The binder covers a largely helical surface of a cyclic nucleotide-binding domain-containing protein from a Chloroflexota bacterium, where nonpolar side chains lie among scattered charges and beside a short loop. It is a 78-residue minibinder with two helices.

Target: MTVLRDDVIGLLTASPLFAGIGRGELRQIADQLEEQHYLAGHRILTEGMSGIEFFLVVEGEAAVESGGRTVATLGPGDFFGEVAALDHGPRTATVRATSALRCLTLPNGALMGFLLDHPRFALNMLHASVRRFKAAMTSAPVAAAADGGG

Starting binder: DREAREAHRAIREMIEYARRMAAAMRRLERLQRQGRASPDSEETREIFRQFRRAFDEYLRWEDRFERAEREFRREERQ

Folding the sequences together gives this model.
Amino acid sequence: MTVLRDDVIGLLTASPLFAGIGRGELRQIADQLEEQHYLAGHRILTEGMSGIEFFLVVEGEAAVESGGRTVATLGPGDFFGEVAALDHGPRTATVRATSALRCLTLPNGALMGFLLDHPRFALNMLHASVRRFKAAMTSAPVAAAADGGG
Amino acid sequence: DREAREAHRAIREMIEYARRMAAAMRRLERLQRQGRASPDSEETREIFRQFRRAFDEYLRWEDRFERAEREFRREERQ
Repeated sequence: MTVLRDDVIGLLTASPLFAGIGRGELRQIADQLEEQHYLAGHRILTEGMSGIEFFLVVEGEAAVESGGRTVATLGPGDFFGEVAALDHGPRTATVRATSALRCLTLPNGALMGFLLDHPRFALNMLHASVRRFKAAMTSAPVAAAADGGG
Repeated sequence: DREAREAHRAIREMIEYARRMAAAMRRLERLQRQGRASPDSEETREIFRQFRRAFDEYLRWEDRFERAEREFRREERQ
């Protein structure tokens, strides 16, 4: 549930995920998002566990950890949880708050319907996700030699 | 509405190909954890081909979505 509508709308307009979305639609979106707060050190997602919630960071920072290593940091405007939410598989990484963290969330299983109801958001999110996937694949150690053969 | 249905279809397809890209990433991560990932291995090369095919299809559907959305907006103004 939205805590403060005007505050949430302001946070949404600051994120590239909502680029090209009109004010009326932003209000509809704000009504669907829930606010969550986490203390520094809290694990929001654990690699290998189930769960398909989607998260948008609006304040604070988090670390993405995979195989015991930090592989990315997240700040305001970044999102996480999308891979498991898209494919219904296990979480691909641990996400841990590295500061006090404020997120807006879609509950378990809501992402697909939300994307279909909000096509511009869907485009923006998928675009960002695919860029992340491409970057991860091209920066893998084996990619340098394999890419030369493709 | 035809344009709206086309845009929704395009989003569904974009999601499907994004899922296939994610699957390729998961496959590569597993191979790496097993110590079996190598640029010389056919399994590793197949994973990159899977990703590339899905990425190419994703871009085609993104283009279709953008065209459908432009047509929808044009008709709303009329």

All structures and binding outcomes here are computed predictions, not measurements. Each step mutates the template, the best binder so far, and is compared with it.

## Step 1: positions 58 and 73

Do Y to L at position 58 and R to E at position 73 strengthen the binder's hold?

Prediction: No, binding gets weaker. On the second helix, Y58 lies against the target's L126 and V130 and hydrogen-bonds to its H127 backbone; leucine keeps only V130. Replacing R73 removes a like charge near the target's R120, so the lost tyrosine seems the likelier cause.

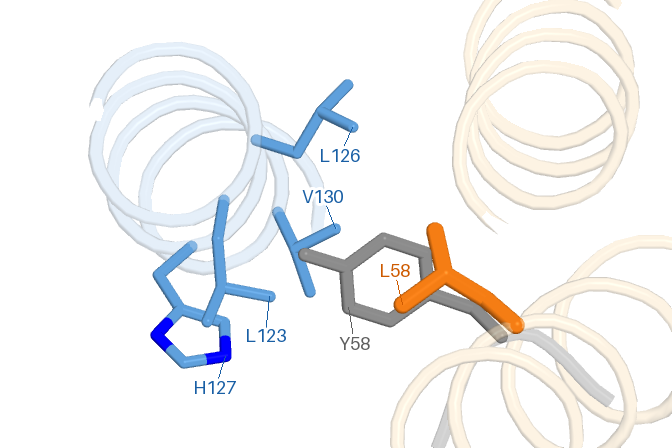
Y to L at position 58 beside target L126, H127 and V130, with the old side chain gray, the new one orange and target residues blue. The close-ups each come from a single predicted structure, whose polar contacts are dashed; the text goes by what most predictions agree on, which may be fewer bonds.

## Step 2: positions 37 and 58

Do A to L at position 37 and Y to H at position 58 weaken or strengthen binding?

Prediction: They weaken it greatly, and no reliable complex emerges. The binder's loop residue A37 only grazes the target's V142. Histidine, shorter and more polar, may fail to replace Y58, though either mutation could be responsible.

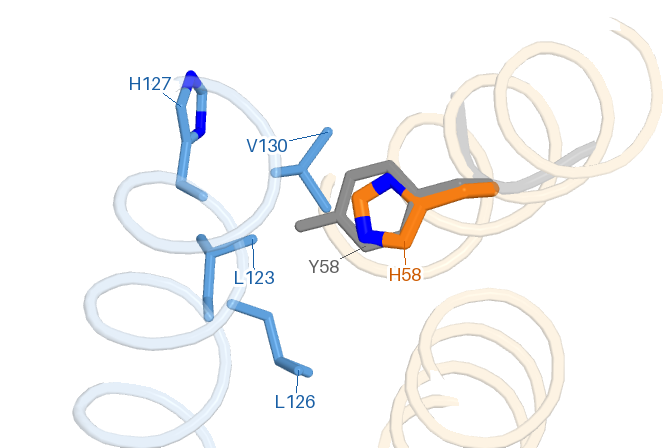
Y to H at position 58, overlaid on the template's pose, near target L126, H127 and V130.

## Step 3: position 62

If E to A at position 62 were the only difference, would binding remain the same?

Prediction: No, it would increase. E62 touches the target's L123 and hydrogen-bonds to its H127. Alanine hardly reaches H127, but the binder's Y58 now packs against that histidine and hydrogen-bonds to its side chain, suggesting that glutamate was in the way. A62 joins the template.

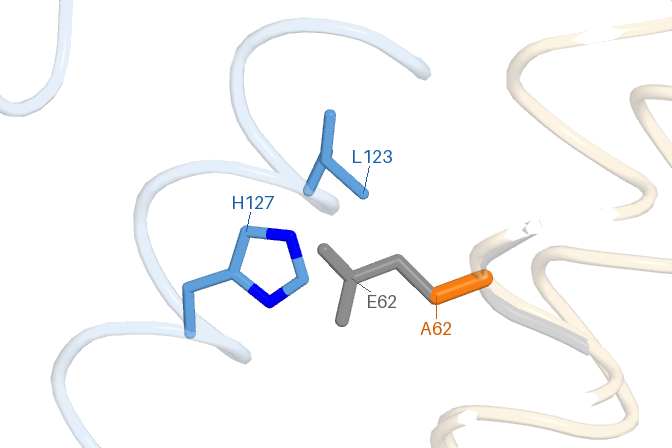
E to A at position 62, with target L123 and H127.

## Step 4: positions 11 and 65

True or false: with I to L at position 11 and F to G at position 65, the binder no longer binds as well.

Prediction: True, it binds far less well. Leucine trades the target's A122 for L116, while glycine gives up F65's contacts with target P119 and L123. The binder shifts, and its H8 and R12 lose contacts with L116. Glycine plausibly leaves a hole and loosens the helix.

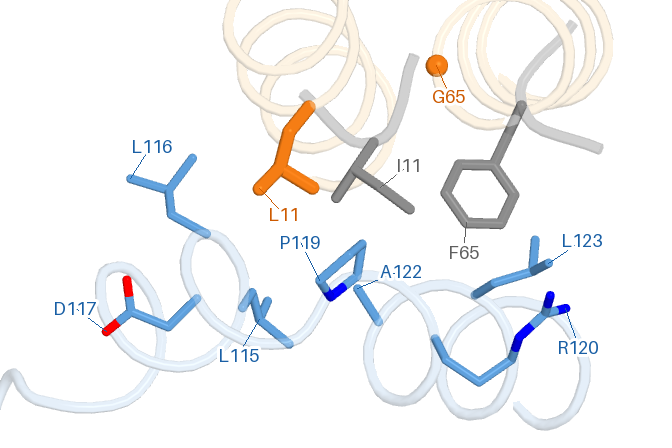
I to L at position 11 and F to G at position 65, near target L116, P119, A122 and L123.

## Step 5: positions 19 and 62

Would you expect R to F at position 19 and A to E at position 62 to help engagement?

Prediction: No, they should hinder it. R19, on the first helix, hydrogen-bonds to the target's L86 backbone; phenylalanine cannot, and rests against the acidic D87. With glutamate restored, the binder's Y58 loses its bond to the target's H127 side chain. Both changes may contribute.

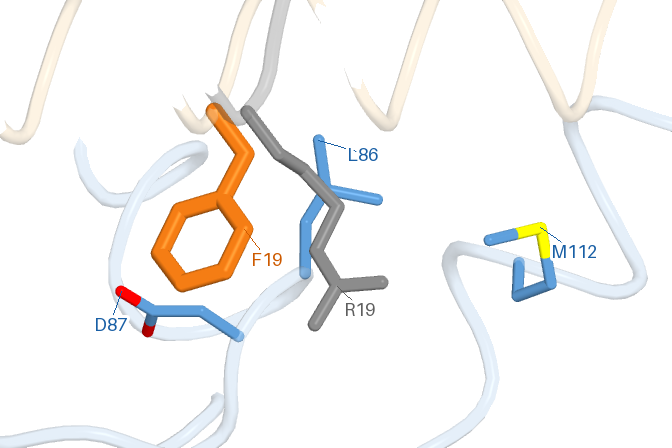
R to F at position 19, with target L86, D87 and M112.

## Step 6: positions 21 and 26

Do M to R at position 21 and R to W at position 26 cost anything in binding?

Prediction: Yes, a great deal, leaving no dependable pose. In the template, M21 covers the target's V130, while R26 forms a salt bridge with its D87 and a hydrogen bond to its P90 backbone. The pair probably puts charge on a greasy patch while removing it where it is useful.

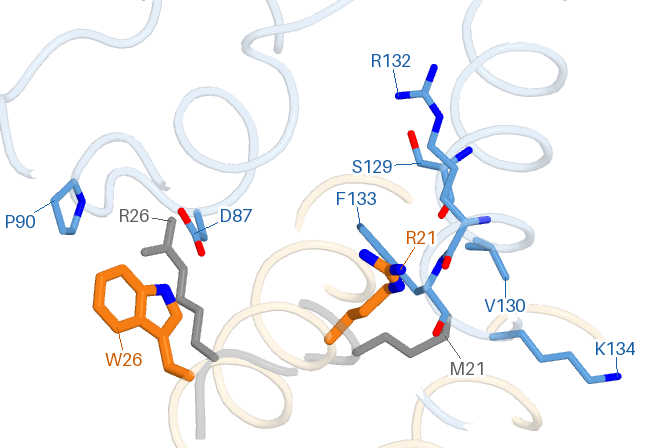
M to R at position 21 and R to W at position 26, overlaid on the template's pose, near target D87, P90 and V130.

## Step 7: positions 18 and 19

Do A to D at position 18 and R to K at position 19 tighten the binder's grip?

Prediction: No, binding gets much weaker. A18 sits lightly by the target's L126, V130 and F133. Aspartate finds hydrogen bonds to target H88 and S129, but the binder moves, lysine loses R19's hold on L86, and the binder's R26 parts from D87. Burying an acid here may cost more than its bonds return.

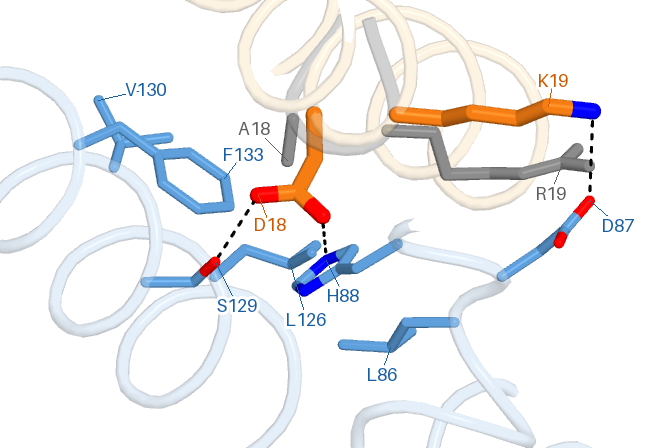
A to D at position 18 and R to K at position 19, near target L86, H88, L126 and S129.

## Step 8: positions 49 and 58

Do R to E at position 49 and Y to N at position 58 weaken or strengthen binding?

Prediction: They weaken it sharply, and the complex cannot be modeled with confidence. R49 has no lasting target contact, which points to position 58. Asparagine is probably too small to span the target's L126, H127 and V130 as tyrosine does.

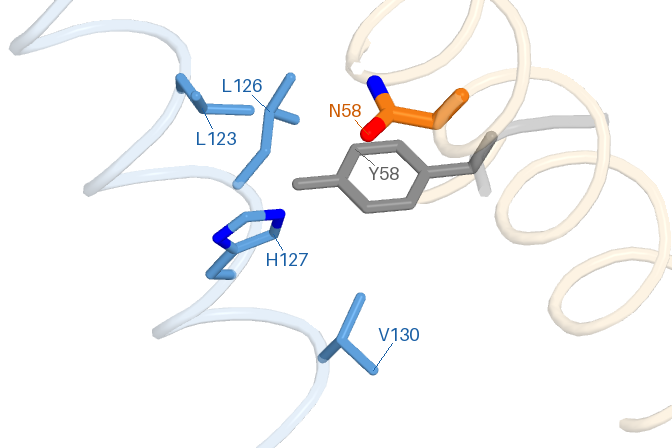
Y to N at position 58, with target L126, H127 and V130.

## Step 9: position 48

With F to A at position 48 alone, would binding remain the same?

Prediction: Yes, about the same. F48 contacts the target's M137, V142, A143 and A146, whereas alanine just brushes M137. This packing near the target's tail appears dispensable, but with no gain, the template keeps F48.

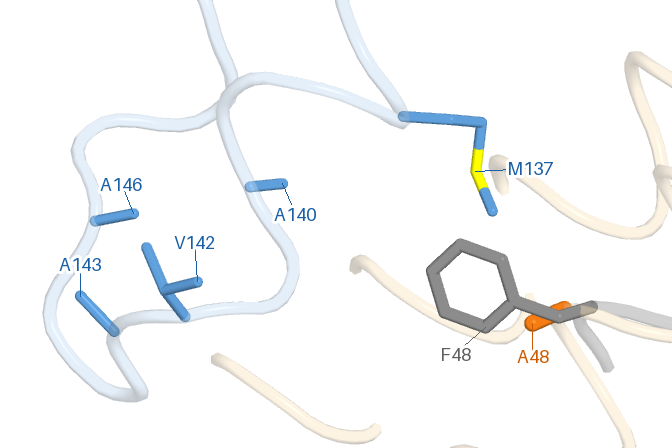
F to A at position 48, with target M137, V142, A143 and A146.

## Step 10: position 66

True or false: with E to K at position 66, the binder falls short of the template.

Prediction: True, it binds far less well. E66 forms a salt bridge with the target's R120; lysine lies against L123 instead. Bringing a positive charge near that arginine is the likely problem.

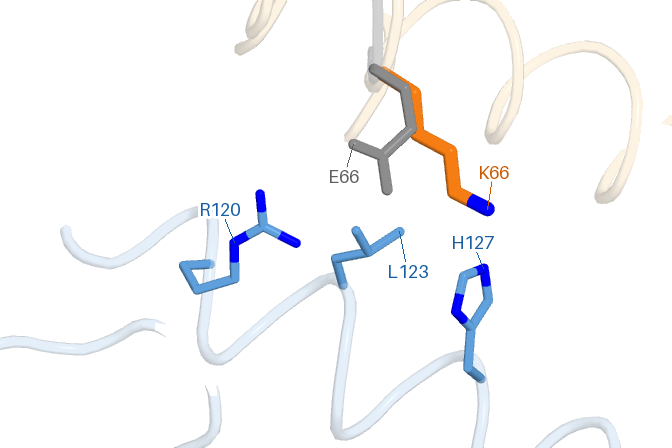
E to K at position 66, with target R120 and L123.

## Step 11: positions 25 and 28

Would you expect M to V at position 25 and L to R at position 28 to help engagement?

Prediction: Yes, they should help. Valine keeps methionine's contacts with the target's F133 and M137 and adds A136. Arginine lies along M137 as leucine did, and the binder's M21 gains F133, although its F48 loses V142 and A143. The first helix may sit more snugly, but neither mutation can be credited alone. Both enter the template.

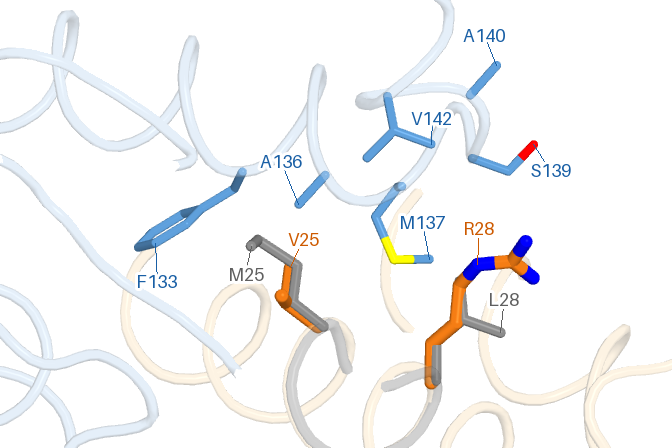
M to V at position 25 and L to R at position 28, near target F133, A136 and M137.

## Step 12: position 66

Does E to D at position 66 cost anything in binding?

Prediction: No, binding roughly holds. The shorter aspartate loses the salt bridge to the target's R120 and only skims L123. Set beside step 10, this suggests that avoiding positive charge matters more than the bridge itself. The template keeps E66.

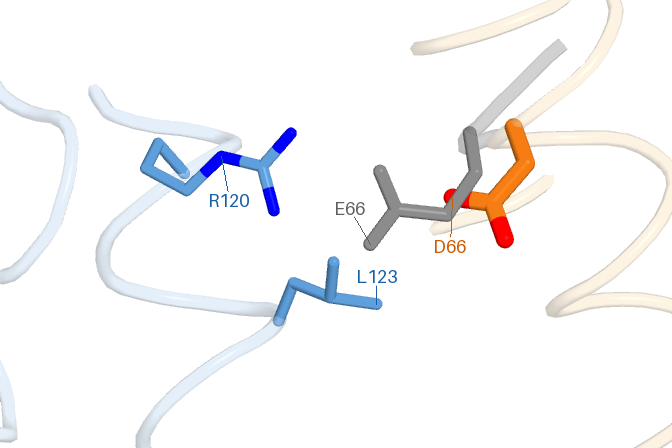
E to D at position 66, with target R120 and L123.

## Step 13: positions 11 and 51

Do I to Y at position 11 and F to W at position 51 strengthen the binder's hold?

Prediction: No, binding falls steeply, with no trustworthy pose. In the template, I11 meets the target's A122, and F51 fits against its F133, K134 and M137. Either larger side chain could crowd the interface.

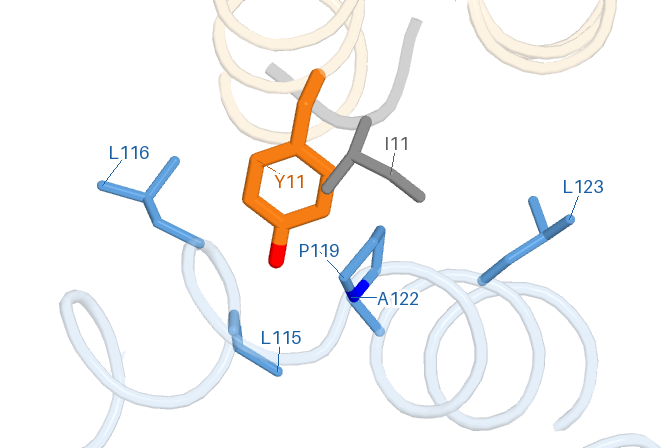
I to Y at position 11, near target L115, P119 and A122.

## Step 14: positions 22 and 24

Do A to K at position 22 and A to K at position 24 weaken or strengthen binding?

Prediction: They weaken it severely, and no convincing complex forms. A22 faces the target's F133, and A24 lies at the edge of its M137. Long, charged side chains probably suit these nonpolar surroundings poorly.

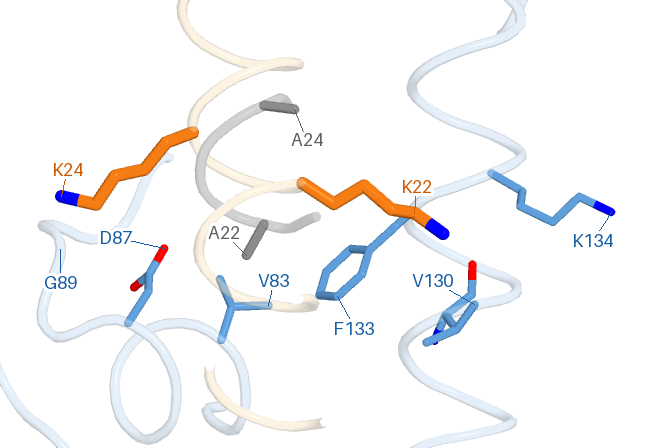
A to K at positions 22 and 24, overlaid on the template's pose, near target V83, D87 and F133.

## Step 15: positions 29 and 62

If E to D at position 29 and A to L at position 62 were the only differences, would binding remain the same?

Prediction: No, it would decrease. Aspartate loses only a faint contact with the target's T92. Leucine packs against target L123, but the binder's Y58 loses its hydrogen bonds to L126 and H127. As with glutamate, bulk at position 62 seems to disturb the tyrosine.

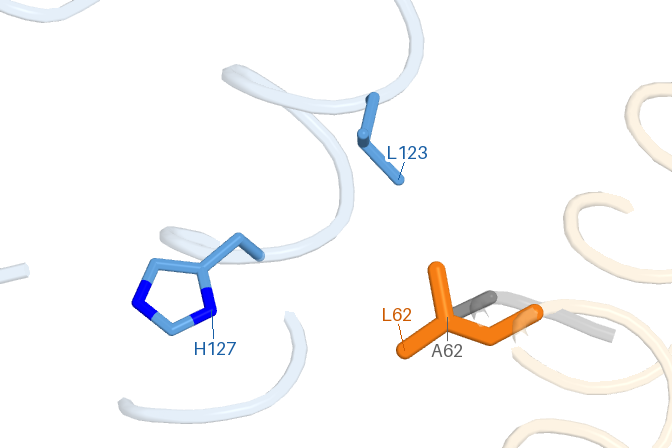
A to L at position 62, with target L123 and H127.

## Step 16: positions 22 and 32

True or false: with A to I at position 22 and Q to A at position 32, the binder no longer binds as well.

Prediction: False; it binds better. Where alanine touches only the target's F133, isoleucine also reaches V83, L86 and D87. The binder's R26 gains contacts with target G89 and P90, and its R28 with P141. Position 32 makes no steady contact either way, so filling the space at 22 is the likelier explanation. Both mutations are kept.

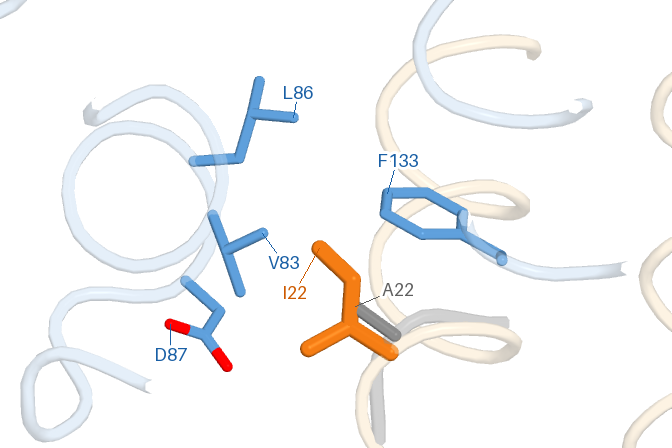
A to I at position 22, with target V83, L86, D87 and F133.

## What the target wants

The best design comes from step 16 and is predicted to bind far better than the start. It carries I22, V25, R28, A32 and A62.

Final binder: DREAREAHRAIREMIEYARRMIAAVRRRERLARQGRASPDSEETREIFRQFRRAFDEYLRWADRFERAEREFRREERQ

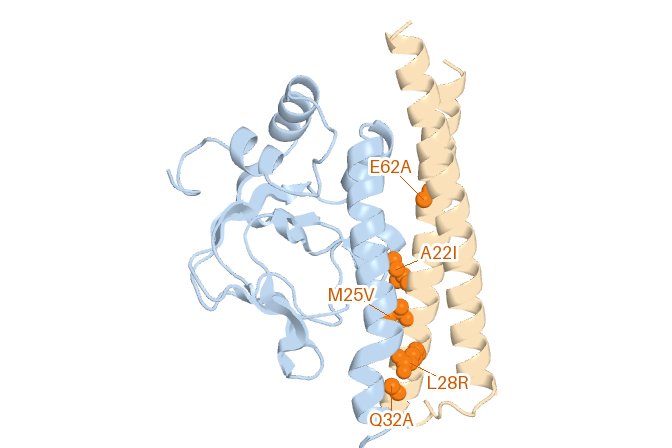
The final complex, with the target pale blue, the binder pale orange and side chains that differ from the start as orange spheres.

The predictions favor a nonpolar binder face, with I11, M14, I15, M21, F51, F55 and F65 covering the target from M112 to M137. They favor branched nonpolar residues at binder positions 22 and 25 around target F133, and tyrosine at 58 against target H127, given room by a small residue at 62. The ring at binder position 48 appears optional.

At the edges, they favor binder arginines at 19, 26 and 28, reaching the target's L86 backbone, D87, and A136 and M137 backbones respectively, and an acid at 66 near target R120.

They disfavor lysine at binder position 66. Less certainly, since these mutations come in pairs, they also disfavor charges at 18, 21, 22 and 24, bigger rings at 11 and 51, glycine at 65, and replacing R19, R26 or Y58.